Biochemist: What is the starting design, and how does it sit? The target is a bacterial HNH nuclease domain-containing protein, possibly just one domain of it, and the binder is a nanobody.

Target: MAFSEETIQQVWEKATPVAGNDPAVWRQDQCKAWIGRRFYGNRNSEYGWEIDHIVPVSKGGTDNLSNLRPLQWDNNASRQNDRLVCKITASGTHNTEK

Starting nanobody: QVQLQESGGGLVQAGGSLRLSCAASGSTSGIDVMGWYRQAPGKQRELVAAIDRDGYKLYANSVKGRFTISRDNAANTVYLQMNSLKPEDTAVYYCNVLLYSDRPSGITYWGQGTQVTVSS

Backbone model:
Amino acid sequence: MAFSEETIQQVWEKATPVAGNDPAVWRQDQCKAWIGRRFYGNRNSEYGWEIDHIVPVSKGGTDNLSNLRPLQWDNNASRQNDRLVCKITASGTHNTEK
Amino acid sequence: QVQLQESGGGLVQAGGSLRLSCAASGSTSGIDVMGWYRQAPGKQRELVAAIDRDGYKLYANSVKGRFTISRDNAANTVYLQMNSLKPEDTAVYYCNVLLYSDRPSGITYWGQGTQVTVSS
Repeated sequence: MAFSEETIQQVWEKATPVAGNDPAVWRQDQCKAWIGRRFYGNRNSEYGWEIDHIVPVSKGGTDNLSNLRPLQWDNNASRQNDRLVCKITASGTHNTEK
Repeated sequence: QVQLQESGGGLVQAGGSLRLSCAASGSTSGIDVMGWYRQAPGKQRELVAAIDRDGYKLYANSVKGRFTISRDNAANTVYLQMNSLKPEDTAVYYCNVLLYSDRPSGITYWGQGTQVTVSS
């Protein structure tokens, strides 16, 4: 399901601000990977990110904001056994594989 | 390449108000975020409020409802209206600007600071 711009913004606001950065532009996901607000849905950027359901829809997860989190796109793709595996994390101003 | 001129600090009694101003000059075309940090003696510098060029605002929890940040993009000037001041607000207040970057942790500039003292 496509998310509204309001939902995308609300999920963005759950990501972690980082001192020295505009929190409207740059934040980190829960794996501490950099994500950029303008790169939502952009898998061609290292800063691209997507909305993840904490409880998957297949297991009854809803689109409530409390069940949504922002993840860098490669972190989003790297779930194993229904748990998040943090593949990507920040190194300086870039992202790197763990 | 960016110079910041702060004004508006001083001594005020608890419950009073002050308005801080910070004007940016020099190479200002790339300024994204303007804001205020403060540092009390023996404490770490903390964010007070920030505003980007589109008007998105962020406040520290300790000042919400009492402080208002605003910005005049044409004048490259940021303002902090401080109402209902408490002795705990006593600190040196620093103006800060952040330039646009296509990467995190872009270039920042700091003012020299202005003292705010709130007496009980």

Structural biologist: It has no reliably placed position on the target. All structures and outcomes here are computed predictions, judged at the interface, rather than measurements. Residues are numbered sequentially along each chain, without an antibody numbering scheme.

Biochemist: What does L58K+S101F do in the opening round?

Structural biologist: It is predicted to destabilize the complex. It puts a charge in CDR2 and a ring in CDR3, but with neither design placed reliably, contacts cannot explain why.

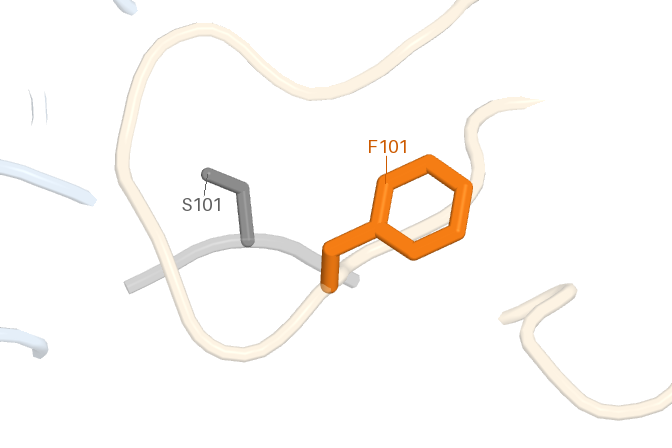
S101F has no target residue near enough to draw; close-ups show old side chains gray, new ones orange and target residues blue. Only one of the repeated predictions is pictured each time, with dashes for its possible hydrogen bonds; the text goes by what most predictions agree on, which may be fewer bonds.

Biochemist: And L58F+P104Y, from the same start?

Structural biologist: This pair is also predicted to destabilize the complex. With new aromatics in CDR2 and CDR3, the placement remains uncertain, so the starting design stays.

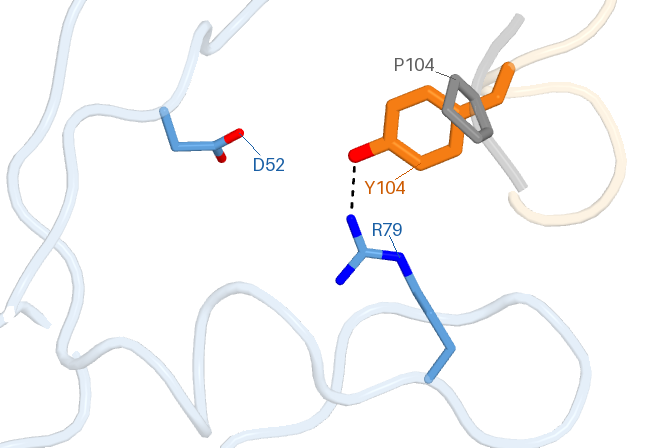
P104Y with target Asp52 and Arg79.

Biochemist: What about Y56H, in CDR2?

Structural biologist: It is predicted to stabilize the complex greatly. A well-defined pose appears, with His56 against target Arg37. The smaller ring, able to donate or accept hydrogen bonds, may suit this polar patch better. This becomes the best design so far.

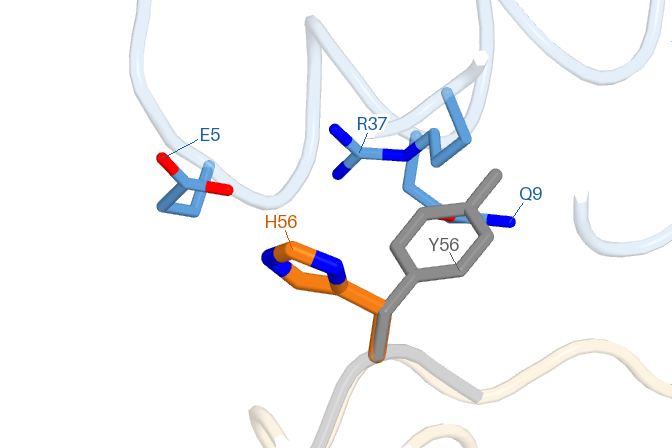
Y56H with target Glu5, Gln9 and Arg37.

Biochemist: With His56 carried forward, how does L58I fare?

Structural biologist: The prediction is strong destabilization. Binder Leu58 rests against target Glu13, Pro23 and Ala24, whereas the isoleucine variant has no dependable pose. Isoleucine is just as hydrophobic but branches nearer the backbone, so shape probably matters.

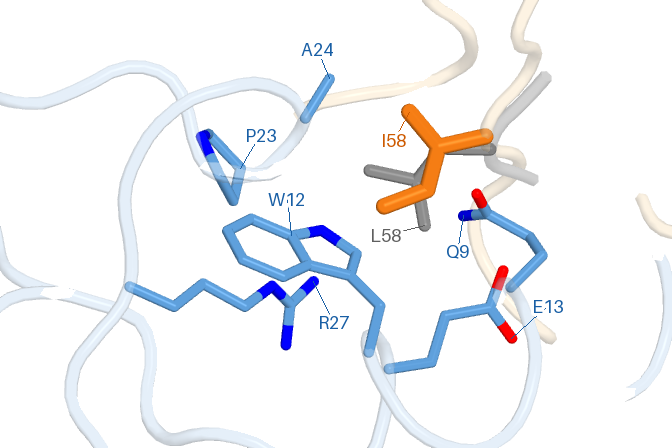
L58I with target Glu13, Pro23 and Ala24.

Biochemist: And V33I+L98N?

Structural biologist: Together they are predicted to destabilize the complex sharply. Binder Val33, in CDR1, and Leu98, in CDR3, both lean on target Val25, and Leu98 also meets Asp22. The pose dissolves, perhaps because this hydrophobic cluster is disturbed.

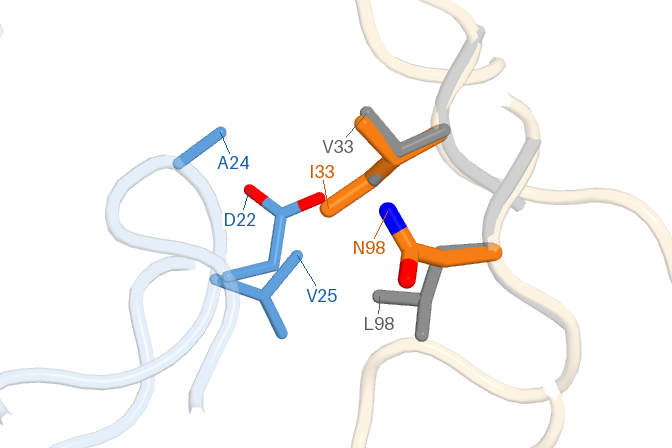
V33I+L98N with target Asp22, Ala24 and Val25.

Biochemist: What happens with A50P+Y100K?

Structural biologist: A large destabilization is predicted. Binder Ala50 only grazes target Ala24, while Tyr100 lies against target Arg38. The variant cannot be placed reliably. Lysine might repel the arginine, or proline might distort CDR2.

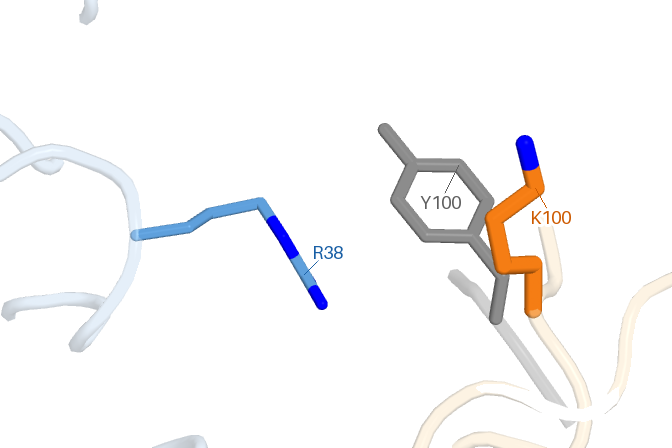
Y100K with target Arg38.

Biochemist: How about D102F alone, in CDR3?

Structural biologist: It is predicted to destabilize the complex severely. Binder Asp102 only brushes target Trp26 and Tyr47, yet phenylalanine leaves the pose unresolved. Such faint contacts do not explain the loss.

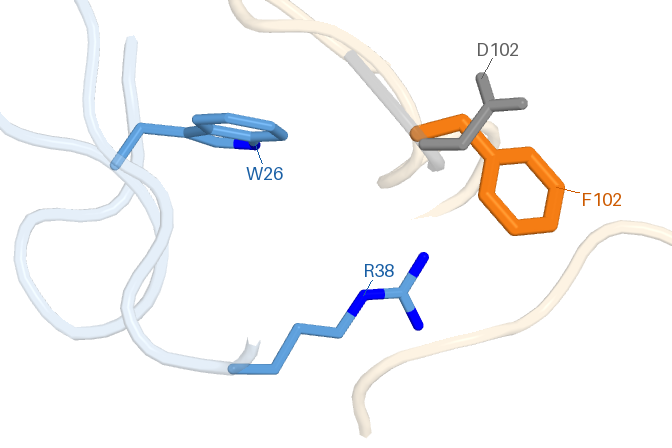
D102F with target Trp26 and Arg38.

Biochemist: And the more polar ring of D102H?

Structural biologist: Again the complex is predicted to be much less stable, with no trustworthy pose. Aspartate may help shape the binder's loop, though that is an inference.

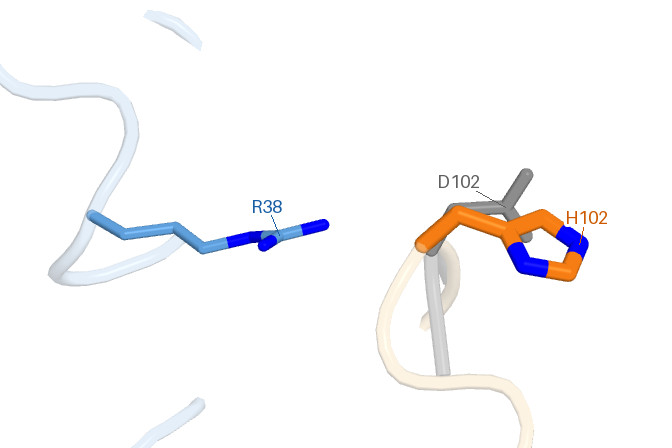
D102H with target Arg38.

Biochemist: What does V33T+D102E give?

Structural biologist: Strong predicted destabilization. Threonine brings a hydroxyl where binder Val33 meets target Val25, and glutamate lengthens Asp102 while keeping its charge. The pose is lost, so an acid at 102 is not enough in this combination.

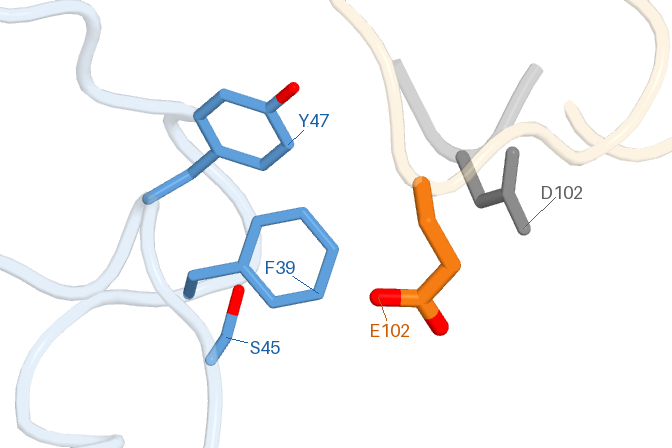
D102E with target Phe39, Ser45 and Tyr47.

Biochemist: And Y100Q+D102L?

Structural biologist: These mutations are predicted to destabilize the complex heavily. The binder gives up both the ring against target Arg38 and the aspartate near target Trp26, and its placement becomes uncertain. Either could be responsible.

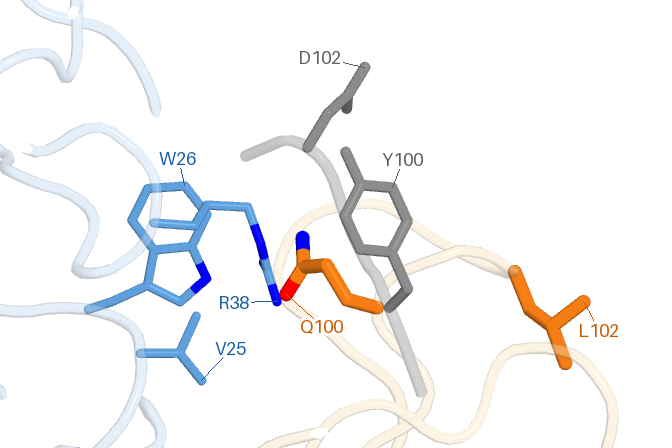
Y100Q+D102L with target Val25, Trp26 and Arg38.

Biochemist: How does the round with L58N+L98Y go?

Structural biologist: The predicted complex is far less stable. The binder's leucines cover target Pro23 and Ala24 on one side, and Asp22 and Val25 on the other. A polar amide and a bulky ring may fit that loop poorly, and no clear pose remains.

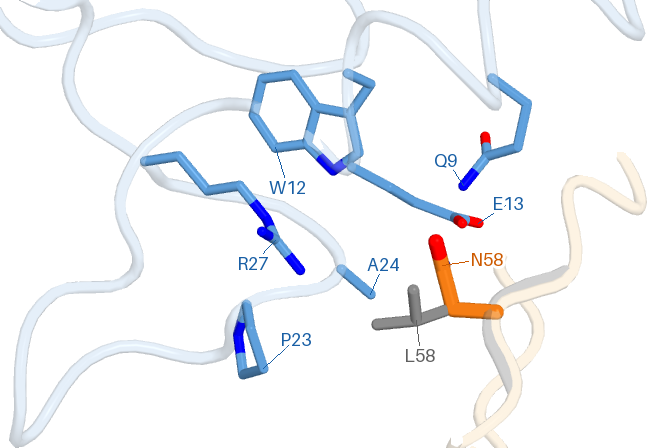
L58N with target Glu13, Pro23 and Ala24.

Biochemist: What about V33Y+L98I?

Structural biologist: That is predicted to destabilize the complex greatly. Both binder residues touching target Val25 change shape, and the pose becomes unreliable. Their separate effects are unknown.

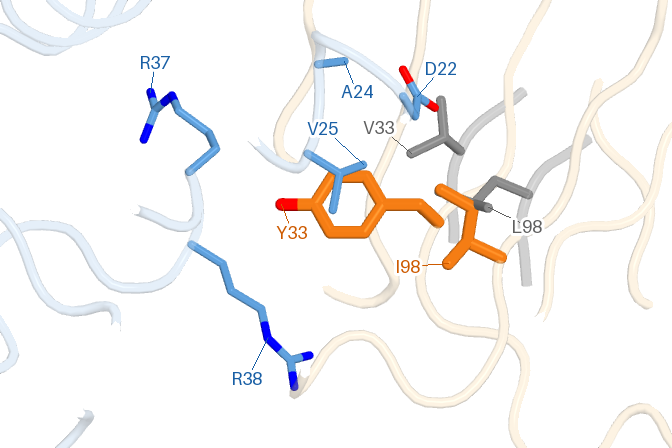
V33Y+L98I with target Asp22, Val25 and Arg38.

Biochemist: And S101G+D102V?

Structural biologist: Marked destabilization is predicted. Binder Ser101 only skims target Trp26 and Arg38, and Asp102 contributes little contact either, yet the pose is lost. Flexible glycine beside branched valine may alter CDR3's conformation.

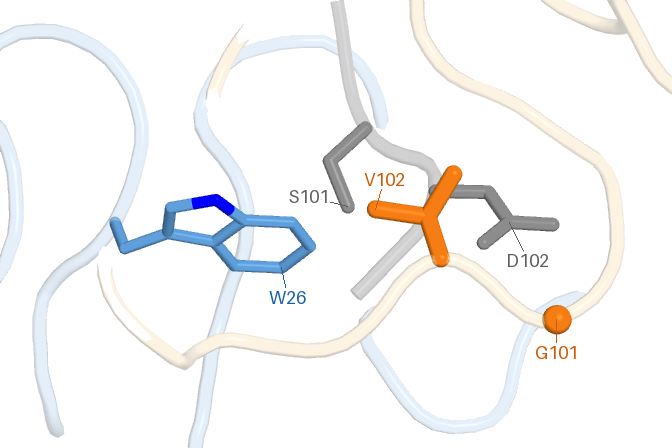
S101G+D102V with target Trp26.

Biochemist: What comes of L98I+D102W?

Structural biologist: It is predicted to destabilize the complex substantially. Binder Leu98's fit against target Asp22 and Val25 gives way to an uncertain pose. Since replacing Asp102 alone can do that, isoleucine need not be the cause.

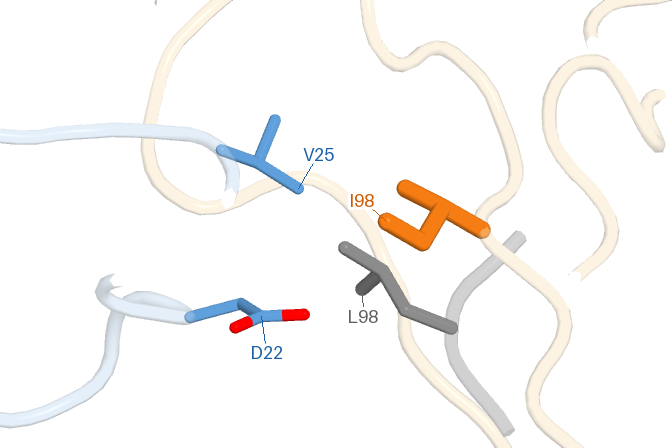
L98I with target Asp22 and Val25.

Biochemist: And V33A+S105N?

Structural biologist: This pair is predicted to stabilize the complex greatly. In CDR3, Ser105 hardly reaches target Asn21 and Trp26, whereas Asn105 hydrogen-bonds to Asn21, through both side chain and backbone, and rests on target Thr93. Binder Ala33 loosens the contact with target Val25, only brushing it and Asp22. The new bonds are a plausible cause, but neither mutation appears alone. Both join His56 in the best design so far.

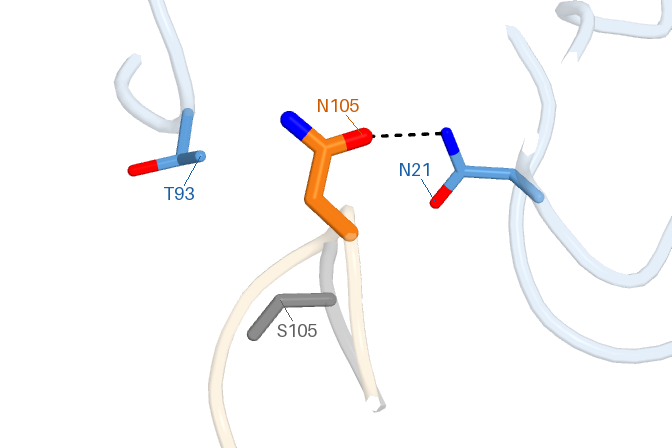
S105N with target Asn21 and Thr93.

Biochemist: From there, what does A33Y+N105F do?

Structural biologist: Predicted stability is essentially unchanged, although the pose shifts. Binder Tyr33 presses on target Val25 and Arg38. Binder Phe105 keeps the backbone bond to target Asn21 and lies against Gly20, Asn21 and Trp34. In the nanobody framework, Tyr37 gains a hydrogen bond to target Asp22, and Leu47 meets target Ala24. However, CDR2 loses its contacts with target Arg37, Gln9 and Glu13. Gains and losses seem to cancel, and Ala33 and Asn105 stay.

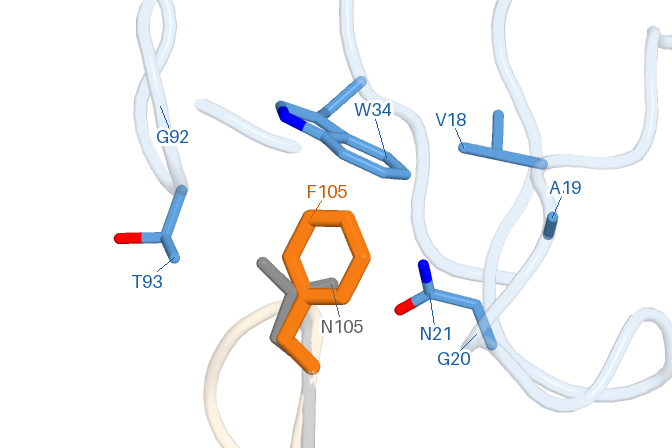
N105F with target Gly20, Asn21 and Trp34.

Biochemist: How about L58N+S101N?

Structural biologist: The complex is predicted to be strongly destabilized. Binder Leu58 covers target Glu13, Pro23 and Ala24, and Ser101 now makes a backbone hydrogen bond to target Arg38. With two asparagines the pose is unresolved, consistent with the earlier sensitivity at 58.

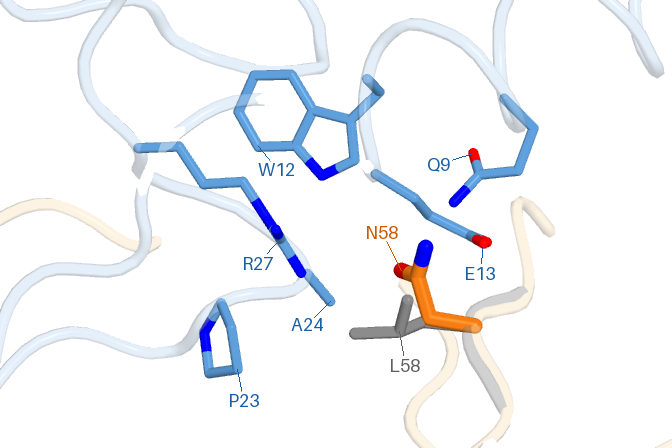
L58N with target Glu13, Pro23 and Ala24.

Biochemist: And S101E+P104F?

Structural biologist: They are predicted to destabilize the complex sharply. Binder Pro104 nestles among target Trp26, Trp34, Tyr47 and Thr93, and proline's compact ring often suits aromatic faces. Phenylalanine may crowd that site, or glutamate may disturb the backbone bond to target Arg38; no dependable pose survives.

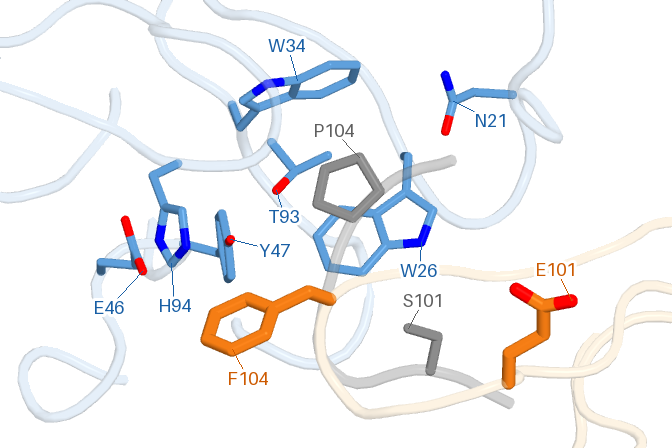
S101E+P104F with target Trp26, Trp34, Tyr47 and Thr93.

Biochemist: What about D32E+T108Q?

Structural biologist: It is predicted to stabilize the complex. In CDR1, Glu32 keeps aspartate's salt bridge to target Arg38 and adds contact with target Val25. In CDR3, Thr108 has no lasting target contact, but Gln108 hydrogen-bonds to the backbone of target Gly20. Binder Leu47 also meets target Pro23. Extra reach may help at either position, and both mutations are kept.

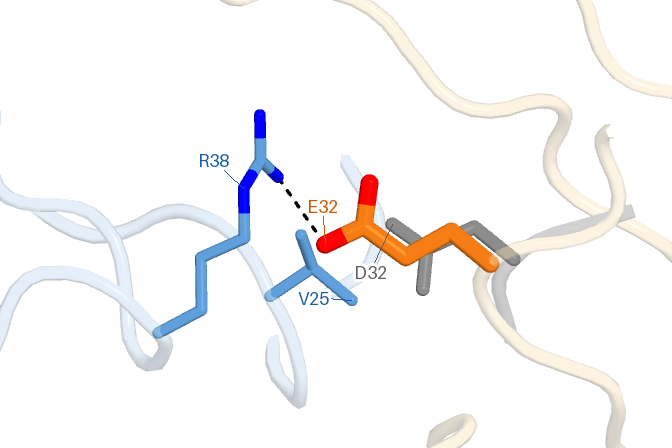
D32E with target Val25 and Arg38.

Biochemist: Which design is best overall?

Structural biologist: The one carrying D32E+V33A+Y56H+S105N+T108Q. It has a well-defined modelled interface, and its complex is predicted to be far more stable than the starting one.

Final nanobody: QVQLQESGGGLVQAGGSLRLSCAASGSTSGIEAMGWYRQAPGKQRELVAAIDRDGHKLYANSVKGRFTISRDNAANTVYLQMNSLKPEDTAVYYCNVLLYSDRPNGIQYWGQGTQVTVSS

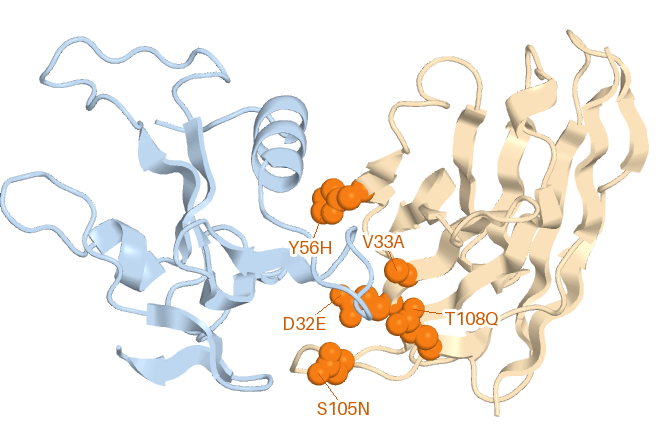
The whole final complex, with the target pale blue, the binder pale orange and side chains that differ from the start as orange spheres.

Biochemist: So what does this target want from a binder?

Structural biologist: The predictions favor close hydrophobic fits surrounded by polar contacts. Binder Leu47, Leu58 and Leu98 cover the target loop from Asp22 to Val25, while Pro104 sits among the target's aromatic rings. Target Arg38 takes a salt bridge from binder Glu32 and hydrogen bonds from Tyr100 and the Ser101 backbone.

At binder position 56, histidine is favored over tyrosine, the clearest gain from one mutation; in the final model it touches target Arg37 and hydrogen-bonds to target Glu5. Nearby, the binder's Lys57 backbone bonds to target Gln9, and its Lys64 pairs with target Glu13. In CDR3, amides at 105 and 108 reach target Asn21 and Gly20, and Arg103 bonds to target His94.

The predictions disfavor replacing binder Leu58, even with isoleucine, or Asp102, despite its faint contacts. Changing binder positions 98, 100, 101 or 104 also looks risky, though that evidence comes only from paired mutations. Binder positions 33 and 105 allow more variety: the predictions favor alanine with asparagine, but tolerate two aromatics in a shifted pose.